# Side-chain requirements of a nanobody directed at a Mut7-C RNAse domain-containing protein

The surface covered by the nanobody combined helices, strands and loops of its target, a Mut7-C RNAse domain-containing protein from Pseudomonadota. Loops supplied much of it, placing proline and leucine side chains beside charged and polar groups. All structures described here, and all judgments of whether a mutation strengthened, weakened or maintained binding, were computed rather than measured.

Target sequence: MAPMPATTQMPLLFCDAMLASLARWLRAAGYDTSLAPASATDRAVLDTCRAQSRIVLTRDRHLAAHAGVCVHARLLAADRLDAQAVELTAALGIDWTRAPFSRCLLDNTPLHEATEQERQRVPPRARGLPGPFRACPLCGRLYWPGSHVRRMQSRLQQWHALARSTSPPG

Starting nanobody sequence: QLQLVESGGGLVQAGGSMRLSCAASRNIISYALGWHRQAPGKQRELVAKINFLEAGYADSVKGRFTISRDNTKNTVYLQMNSLKVEDTAVYYCAAADTSQGKFYWGQGTQVTVSS

The predicted pose of the binder on its target:
Amino acid sequence: MAPMPATTQMPLLFCDAMLASLARWLRAAGYDTSLAPASATDRAVLDTCRAQSRIVLTRDRHLAAHAGVCVHARLLAADRLDAQAVELTAALGIDWTRAPFSRCLLDNTPLHEATEQERQRVPPRARGLPGPFRACPLCGRLYWPGSHVRRMQSRLQQWHALARSTSPPG
Amino acid sequence: QLQLVESGGGLVQAGGSMRLSCAASRNIISYALGWHRQAPGKQRELVAKINFLEAGYADSVKGRFTISRDNTKNTVYLQMNSLKVEDTAVYYCAAADTSQGKFYWGQGTQVTVSS
């Protein structure tokens, strides 16, 4: 299977169960990222990824070895989230600032601009914020630039900057 | 142009079981799927969702309801066990295209749980 440059097309990703935190951050950056439940077998993961043309992200050498030529797998060398973020930019072209908070962190569904009815579910103290206000159409979770979202956006920016400063010159 | 058609609703006694089906007009492998319900006088609420292998449930149905999908039949199911009168609602199938962001609703099926 050919190497996976993502410069012309956003990669479709699949995180194994051990990478739940990374999956949440990939979704926060706007990447279509599925997450295996803890009960999923290697076969189920690989079959799903093959059917959907997803890149498997894992630190499990046995899963990576079983991927074969039909499923592109990335065995992550890094064990800490900051280092994984840099590794993924280098390996897959992940841009941590491409589309922040465009996908639901809980279920991967693309977010839409919150309707007036959805905005009424925002706590009153937050309704005056400048936005954007977004909602998951599947589960109804709301996203707005409160302190949690702002901290996550800042961390995405930090990863973007870190990945640029540690990448080899082109 | 994804169309969703629910079936399997009806009248059931409390404590009983019922399975809802939602047939899709196209392949659903790339969709996140869910079931919502709307009781009379209440807002529509999420009951269950499934994104490939990852399922999630509302607290009120956890342990009693199970969402599943059969991609070869383009169908998503909601198995409802230990039904309560409070589960009475119109149940809607929902699908979200994870790549393009389009969202689709079915037209709903009535579930009535009698005491």

Residues are numbered sequentially along each chain, not by an antibody scheme. In the starting model, CDR1 of the binder met target Gln52, while CDR2 formed salt bridges from Lys49 to target Asp107 and from Glu54 to target Arg27. CDR3 reached target Asp32, Arg103 and Thr109, and it shared the target loop from Pro137 to Cys139 with the binder's framework residues His36 and Leu46. Each round introduced one mutation into the best design so far, termed the current lead, and compared the two.

## Round 1: Q100T

Variant Q100T was predicted to behave as an improved binder and became the current lead. Gln100, in CDR3, had made no persistent contact with the target, and the threonine only grazed target Pro110. So slight a contact did not explain the gain, although a shorter, β-branched side chain may have steadied the loop.

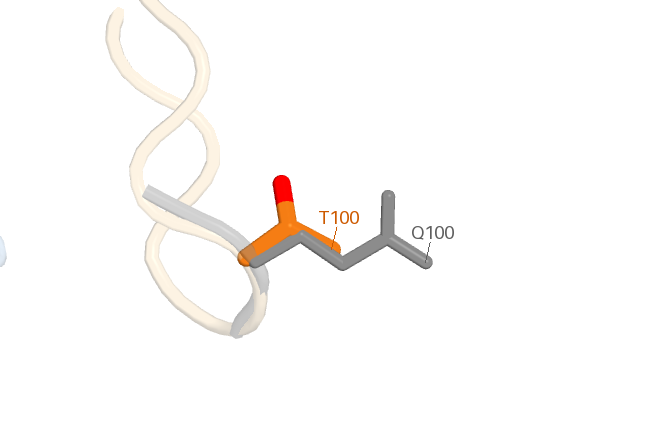
The Q100T mutation, with the old side chain gray and the new one orange; target residues, blue in the close-ups, are here too distant to be drawn. Throughout, dashed lines are the polar contacts of just the one model drawn; the discussion ignores those that don't recur across predictions.

## Round 2: G101W

The G101W mutation severely compromised predicted affinity for the target and was discarded. Gly101, in CDR3, had lightly touched target Pro110, whereas the tryptophan variant could not be placed reliably on the target. The indole ring may have lacked room, or the loop may have needed a backbone conformation that glycine adopts most easily.

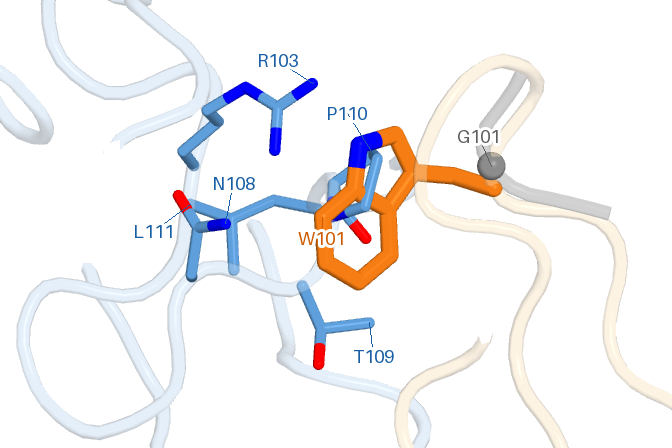
G101W laid onto the earlier design's pose, with target Arg103 and Asn108 to Leu111.

## Round 3: A32Y

The modelled interface of A32Y was far worse than that of the current lead. Ala32, in CDR1, had sat just within reach of target Thr109 and Leu138. With tyrosine there, no credible complex emerged, which suggested that a rigid aromatic ring did not fit between these two target loops.

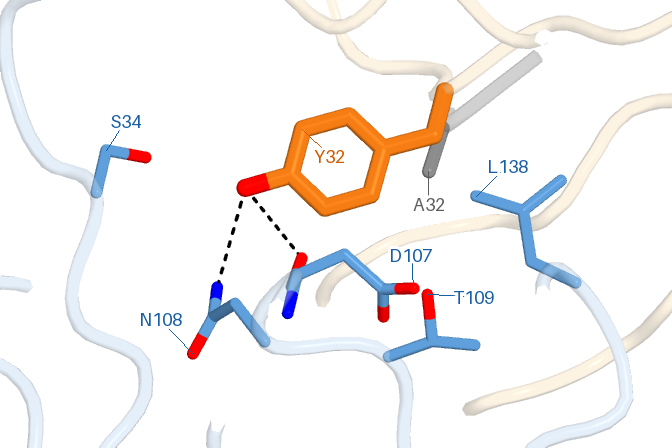
A32Y with target Ser34, Asp107, Asn108, Thr109 and Leu138.

## Round 4: S30A

Variant S30A behaved in the predictions much like the current lead and was not carried forward. Ser30, in CDR1, had brushed target Gln52, and alanine kept no lasting contact. The serine hydroxyl therefore appeared to contribute little.

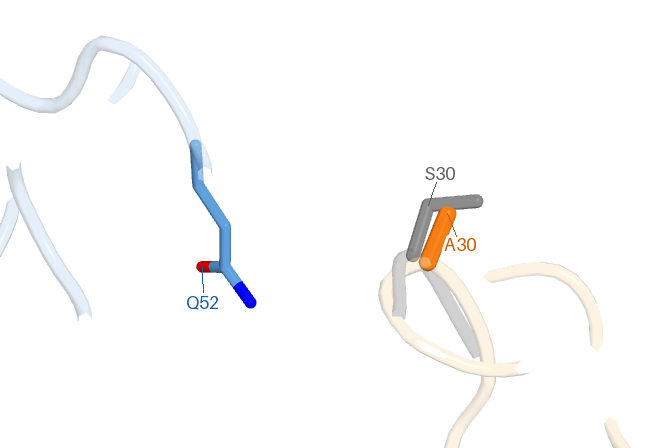
S30A beside target Gln52.

## Round 5: F103V

The F103V mutation left computed affinity about the same, and the current lead was retained. Phe103, in CDR3, had rested against target Pro137 and Leu138, but the smaller valine engaged only Pro137. Elsewhere, binder Phe52 exchanged target Gln52 for Phe14, while binder Lys49 and Leu53 lost their packing against target Leu138 and Ala44, respectively. An aromatic ring thus seemed dispensable at this position.

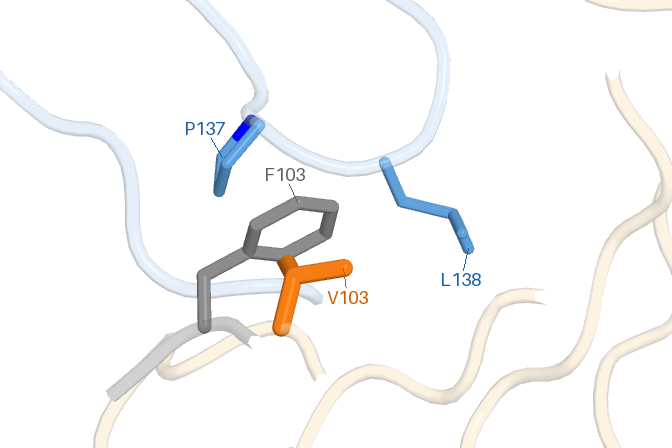
F103V with target Pro137 and Leu138.

## Round 6: E54G

For E54G, the predicted interface fell far short of that of the current lead. Glu54, in CDR2, had formed a salt bridge with target Arg27, and the glycine variant had no well-defined binding orientation. Removal of the charge pair was a plausible cause, possibly compounded by greater backbone flexibility.

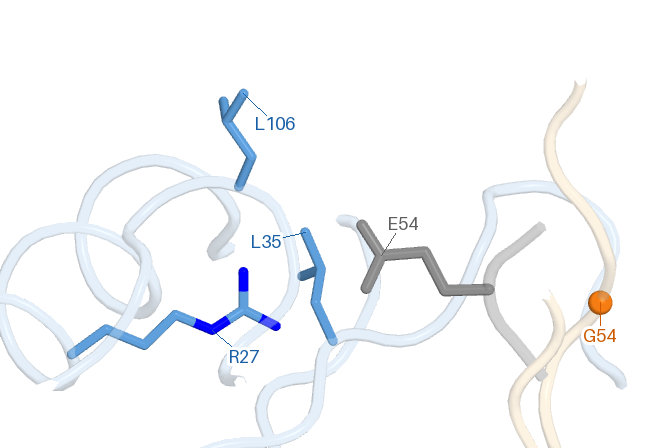
E54G with target Arg27, Leu35 and Leu106.

## Round 7: A32Q

Variant A32Q was modelled as roughly equivalent to the current lead and was not adopted. Where alanine had only skimmed the target, glutamine extended from CDR1 to form hydrogen bonds with target Thr109 and the backbone of target Asp107. These gains may have been offset, since binder Ile29 lost its packing against target Gln52 and binder Glu54 lost its salt bridge. Unlike tyrosine, the flexible glutamine could apparently be accommodated.

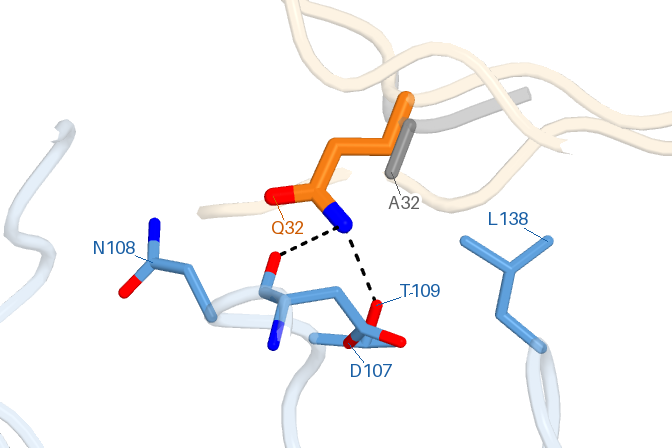
A32Q with target Asp107, Asn108, Thr109 and Leu138.

## Round 8: T98Y

The T98Y mutation reduced expected affinity for the target and was set aside. Thr98, in CDR3, had made a side-chain hydrogen bond to target Asp32 and a backbone hydrogen bond to target Arg103. Tyrosine preserved only the latter. Its hydroxyl lies much farther from the main chain and probably could not stand in for that of threonine.

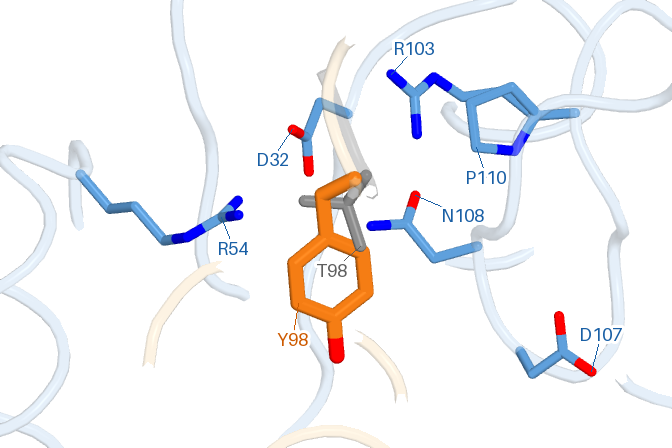
T98Y with target residues including Asp32, Arg54 and Arg103.

## Round 9: F103L

The computed interface of F103L was far better than that of the current lead, and this variant, which also carried Q100T, took its place. Leucine maintained CDR3 packing against both target Pro137 and Leu138, as phenylalanine had done.

The contact changes at binder Lys49, Phe52 and Leu53 matched those seen with valine, so they were unlikely to account for the gain alone. Leucine may instead have offered the reach that valine lacked while fitting this nonpolar patch better than a flat ring.

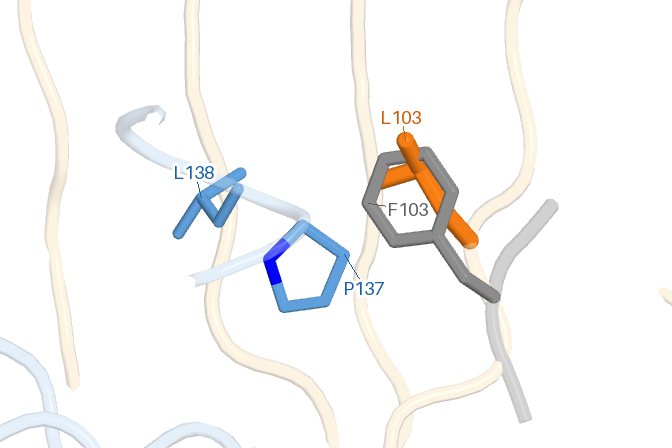
F103L with target Pro137 and Leu138.

## Round 10: E54S

Variant E54S was predicted to be a severely compromised binder and was rejected. Glu54 had paired with target Arg27 and lain against target Leu35, whereas serine offered only a hydrogen bond to the Leu35 backbone. Binder Leu103 also lost its packing against target Leu138.

Together with E54G, this suggested that CDR2 benefited from both the length and the charge of glutamate. The salt bridge may not have been the whole explanation, since A32Q had lost it without a net penalty.

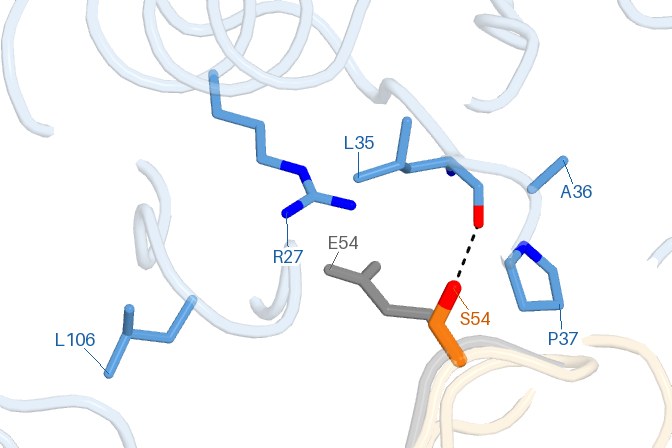
E54S with target Arg27, Leu35, Ala36, Pro37 and Leu106.

## Round 11: G101R

The G101R mutation sharply lowered modelled affinity, so glycine was kept. In the current lead, this CDR3 residue lay in glancing contact with target Thr109, Pro110 and Pro137. Arginine, like tryptophan, yielded no dependable model of the complex, which pointed to limited space or backbone geometry more than to charge.

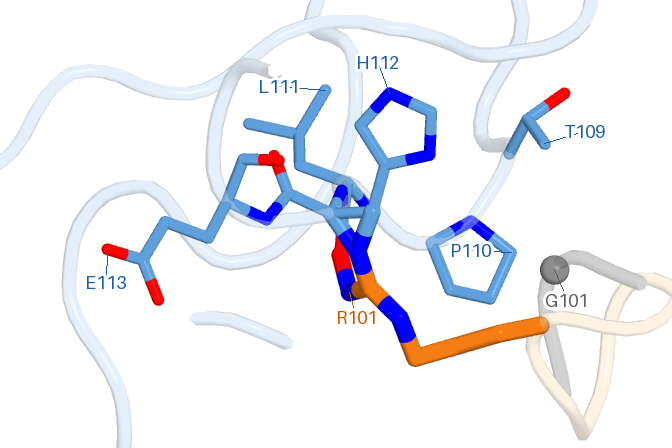
G101R with the target segment from Thr109 to Glu113.

## Round 12: S99T

The interface predicted for S99T was worse than that of the current lead, which remained unchanged. Serine and threonine at this CDR3 position both made only marginal contact with target Arg103 and Pro110, and binder Phe52 regained packing against target Gln52. The contacts did not explain why an added methyl group was unfavorable.

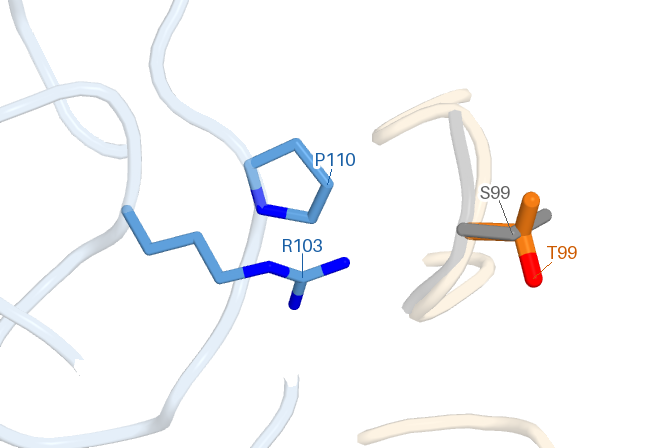
S99T with target Arg103 and Pro110.

## Round 13: N51Q

Variant N51Q behaved computationally as a greatly improved binder and became the current lead, retaining Q100T and F103L. Asn51, in CDR2, had formed hydrogen bonds with target Ser34 and the backbone of target Asp107. Glutamine kept the first, replaced the second with a bond to target Asn108, and packed against both Asp107 and Asn108. Its extra methylene group probably let the amide reach a new partner while bringing more of the side chain against the target loop.

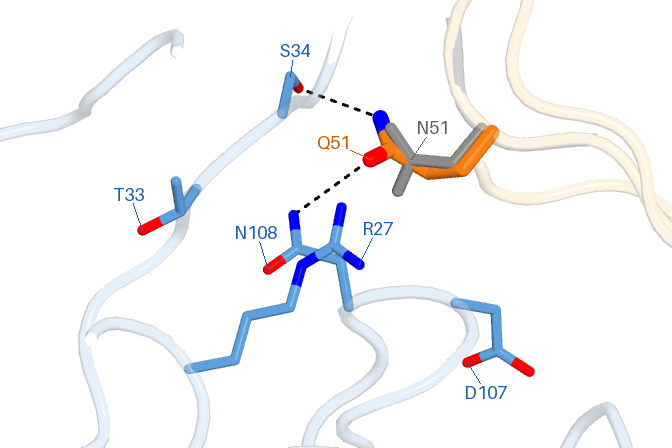
N51Q with target Arg27, Thr33, Ser34, Asp107 and Asn108.

## Round 14: S30D

The S30D mutation weakened predicted affinity and was not retained. Aspartate turned a faint CDR1 contact with target Gln52 into a hydrogen bond, but other contacts shifted. Binder Phe52 left target Pro37 and Ala44 for Ser34 and Cys49, binder Leu53 gained target Ala36, and binder Lys49 lost target Cys139. This rearrangement, or the cost of partly desolvating a carboxylate, may have outweighed the new bond.

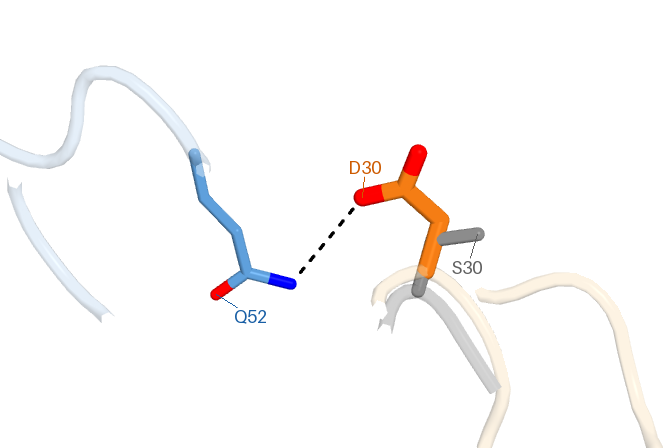
S30D beside target Gln52.

## Round 15: L103E

With L103E, the modelled interface was far poorer than that of the current lead, and leucine stayed. Glutamate at this CDR3 position still lay against target Pro137 but no longer against Leu138. Valine had given up the same contact without an evident cost relative to phenylalanine, so the penalty probably also reflected placing a charge on a nonpolar patch.

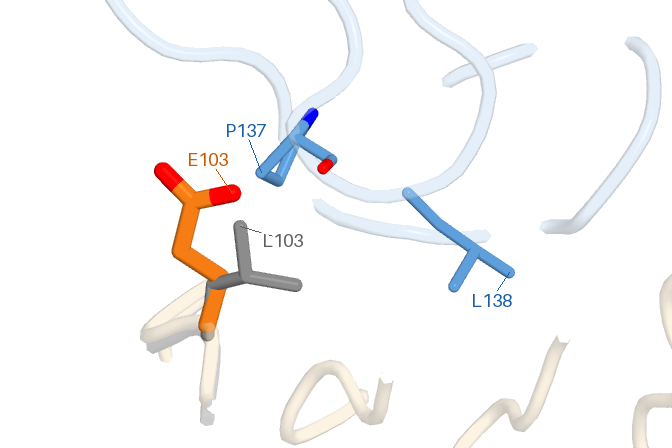
L103E with target Pro137 and Leu138.

## Round 16: G34I

Variant G34I was computed to be a much weaker binder and was dropped. Gly34, in CDR1, had just reached target Leu138, and no convincing bound arrangement was found with isoleucine. A branched side chain may have filled space needed by that leucine or disturbed the nanobody's own packing.

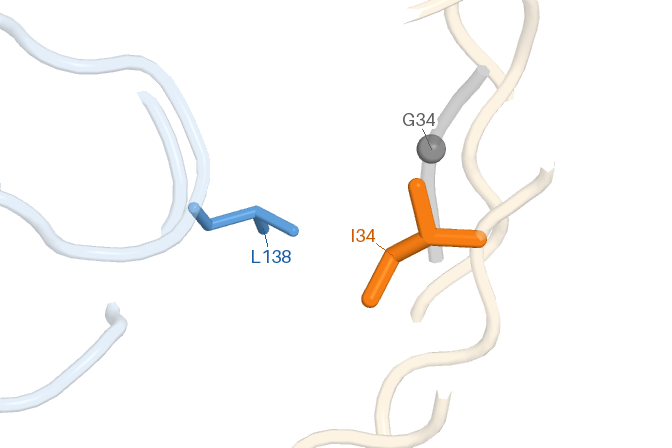
G34I beside target Leu138.

## Round 17: L53M

The L53M mutation largely spared predicted affinity but did not displace the current lead. Leu53, in CDR2, had leaned on target Pro37, and methionine kept this contact while extending to target Ala40. Either hydrophobic side chain appeared adequate, and the added reach brought no clear benefit.

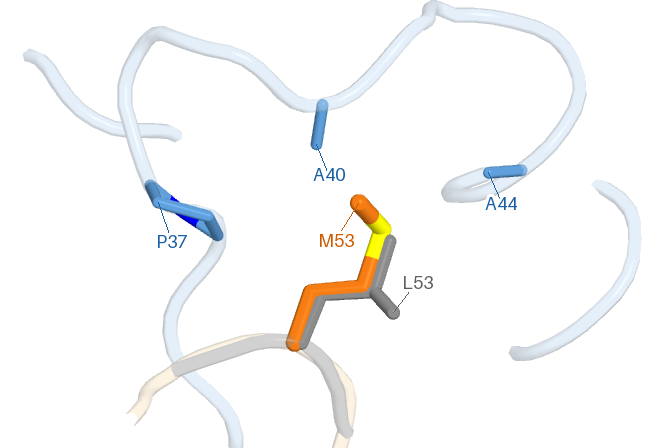
L53M with target Pro37, Ala40 and Ala44.

## Round 18: G101V

The interface of G101V was expected to be far inferior to that of the current lead, and the variant was discarded. Glycine had allowed CDR3 to skim target Thr109, Pro110 and Pro137, whereas valine left the binding mode unresolved. Aromatic, charged and small branched replacements had now fared alike, supporting the inference that this position required the minimal size or backbone freedom of glycine.

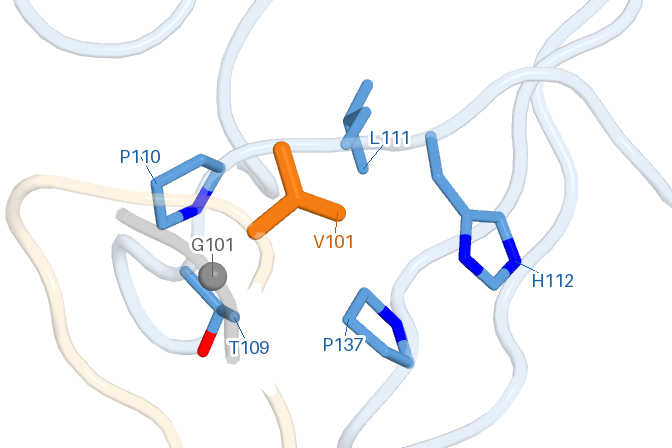
G101V with target Thr109 to His112 and Pro137.

## The design combining Q100T, F103L and N51Q

The best design overall was the variant from round 13. It was predicted to bind far better than the starting nanobody, and its interface was modelled with confidence.

Final nanobody sequence: QLQLVESGGGLVQAGGSMRLSCAASRNIISYALGWHRQAPGKQRELVAKIQFLEAGYADSVKGRFTISRDNTKNTVYLQMNSLKVEDTAVYYCAAADTSTGKLYWGQGTQVTVSS

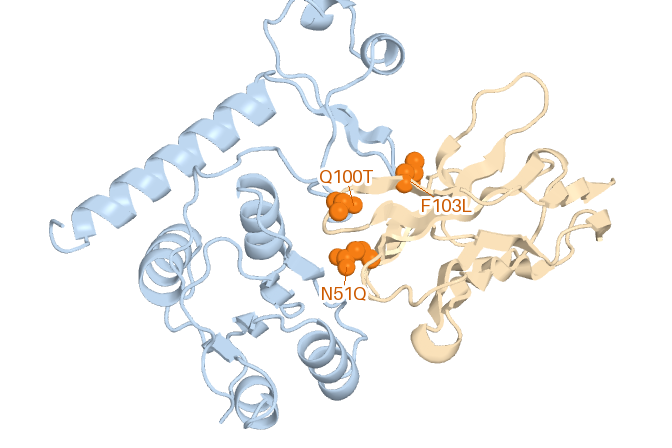
The whole final complex, with the target pale blue, the binder pale orange, and the side chains changed by N51Q, Q100T and F103L as orange spheres.

The predictions favored an interface carried mainly by CDR2 and CDR3, with polar side chains of suitable length. Glutamine at binder position 51 linked target Ser34 and Asn108, and glutamate at 54 paired with target Arg27 while resting on Leu35. At binder position 103, leucine suited the nonpolar surface of target Pro137 and Leu138 best among the residues tried. Elsewhere in CDR3, the small hydroxyl-bearing Thr98, Ser99 and Thr100 were each preferred to the one alternative examined, although Thr98 kept only its backbone hydrogen bond in the final model. Binder position 53 accepted leucine or methionine against target Pro37.

Other contacts came from positions that were never varied, so their preferences remained untested. Binder Lys49 paired with target Asp107, and binder Phe52 lay among target Phe14, Ala36, Pro37, Ala44, Val45 and Thr48. The binder's Ile29, His36, Leu46 and Ala96 completed the interface.

In the binder, the predictions disfavored replacing Gly101, adding bulk at Gly34, placing tyrosine at 32 or 98, shortening Glu54, and introducing an acidic residue at 30 or 103. New hydrogen bonds alone did not ensure a gain. The favored binder kept its glycines where it approached the target loops, covered the nonpolar patch with leucine, and presented polar groups long enough to pack against the target as well as bond to it.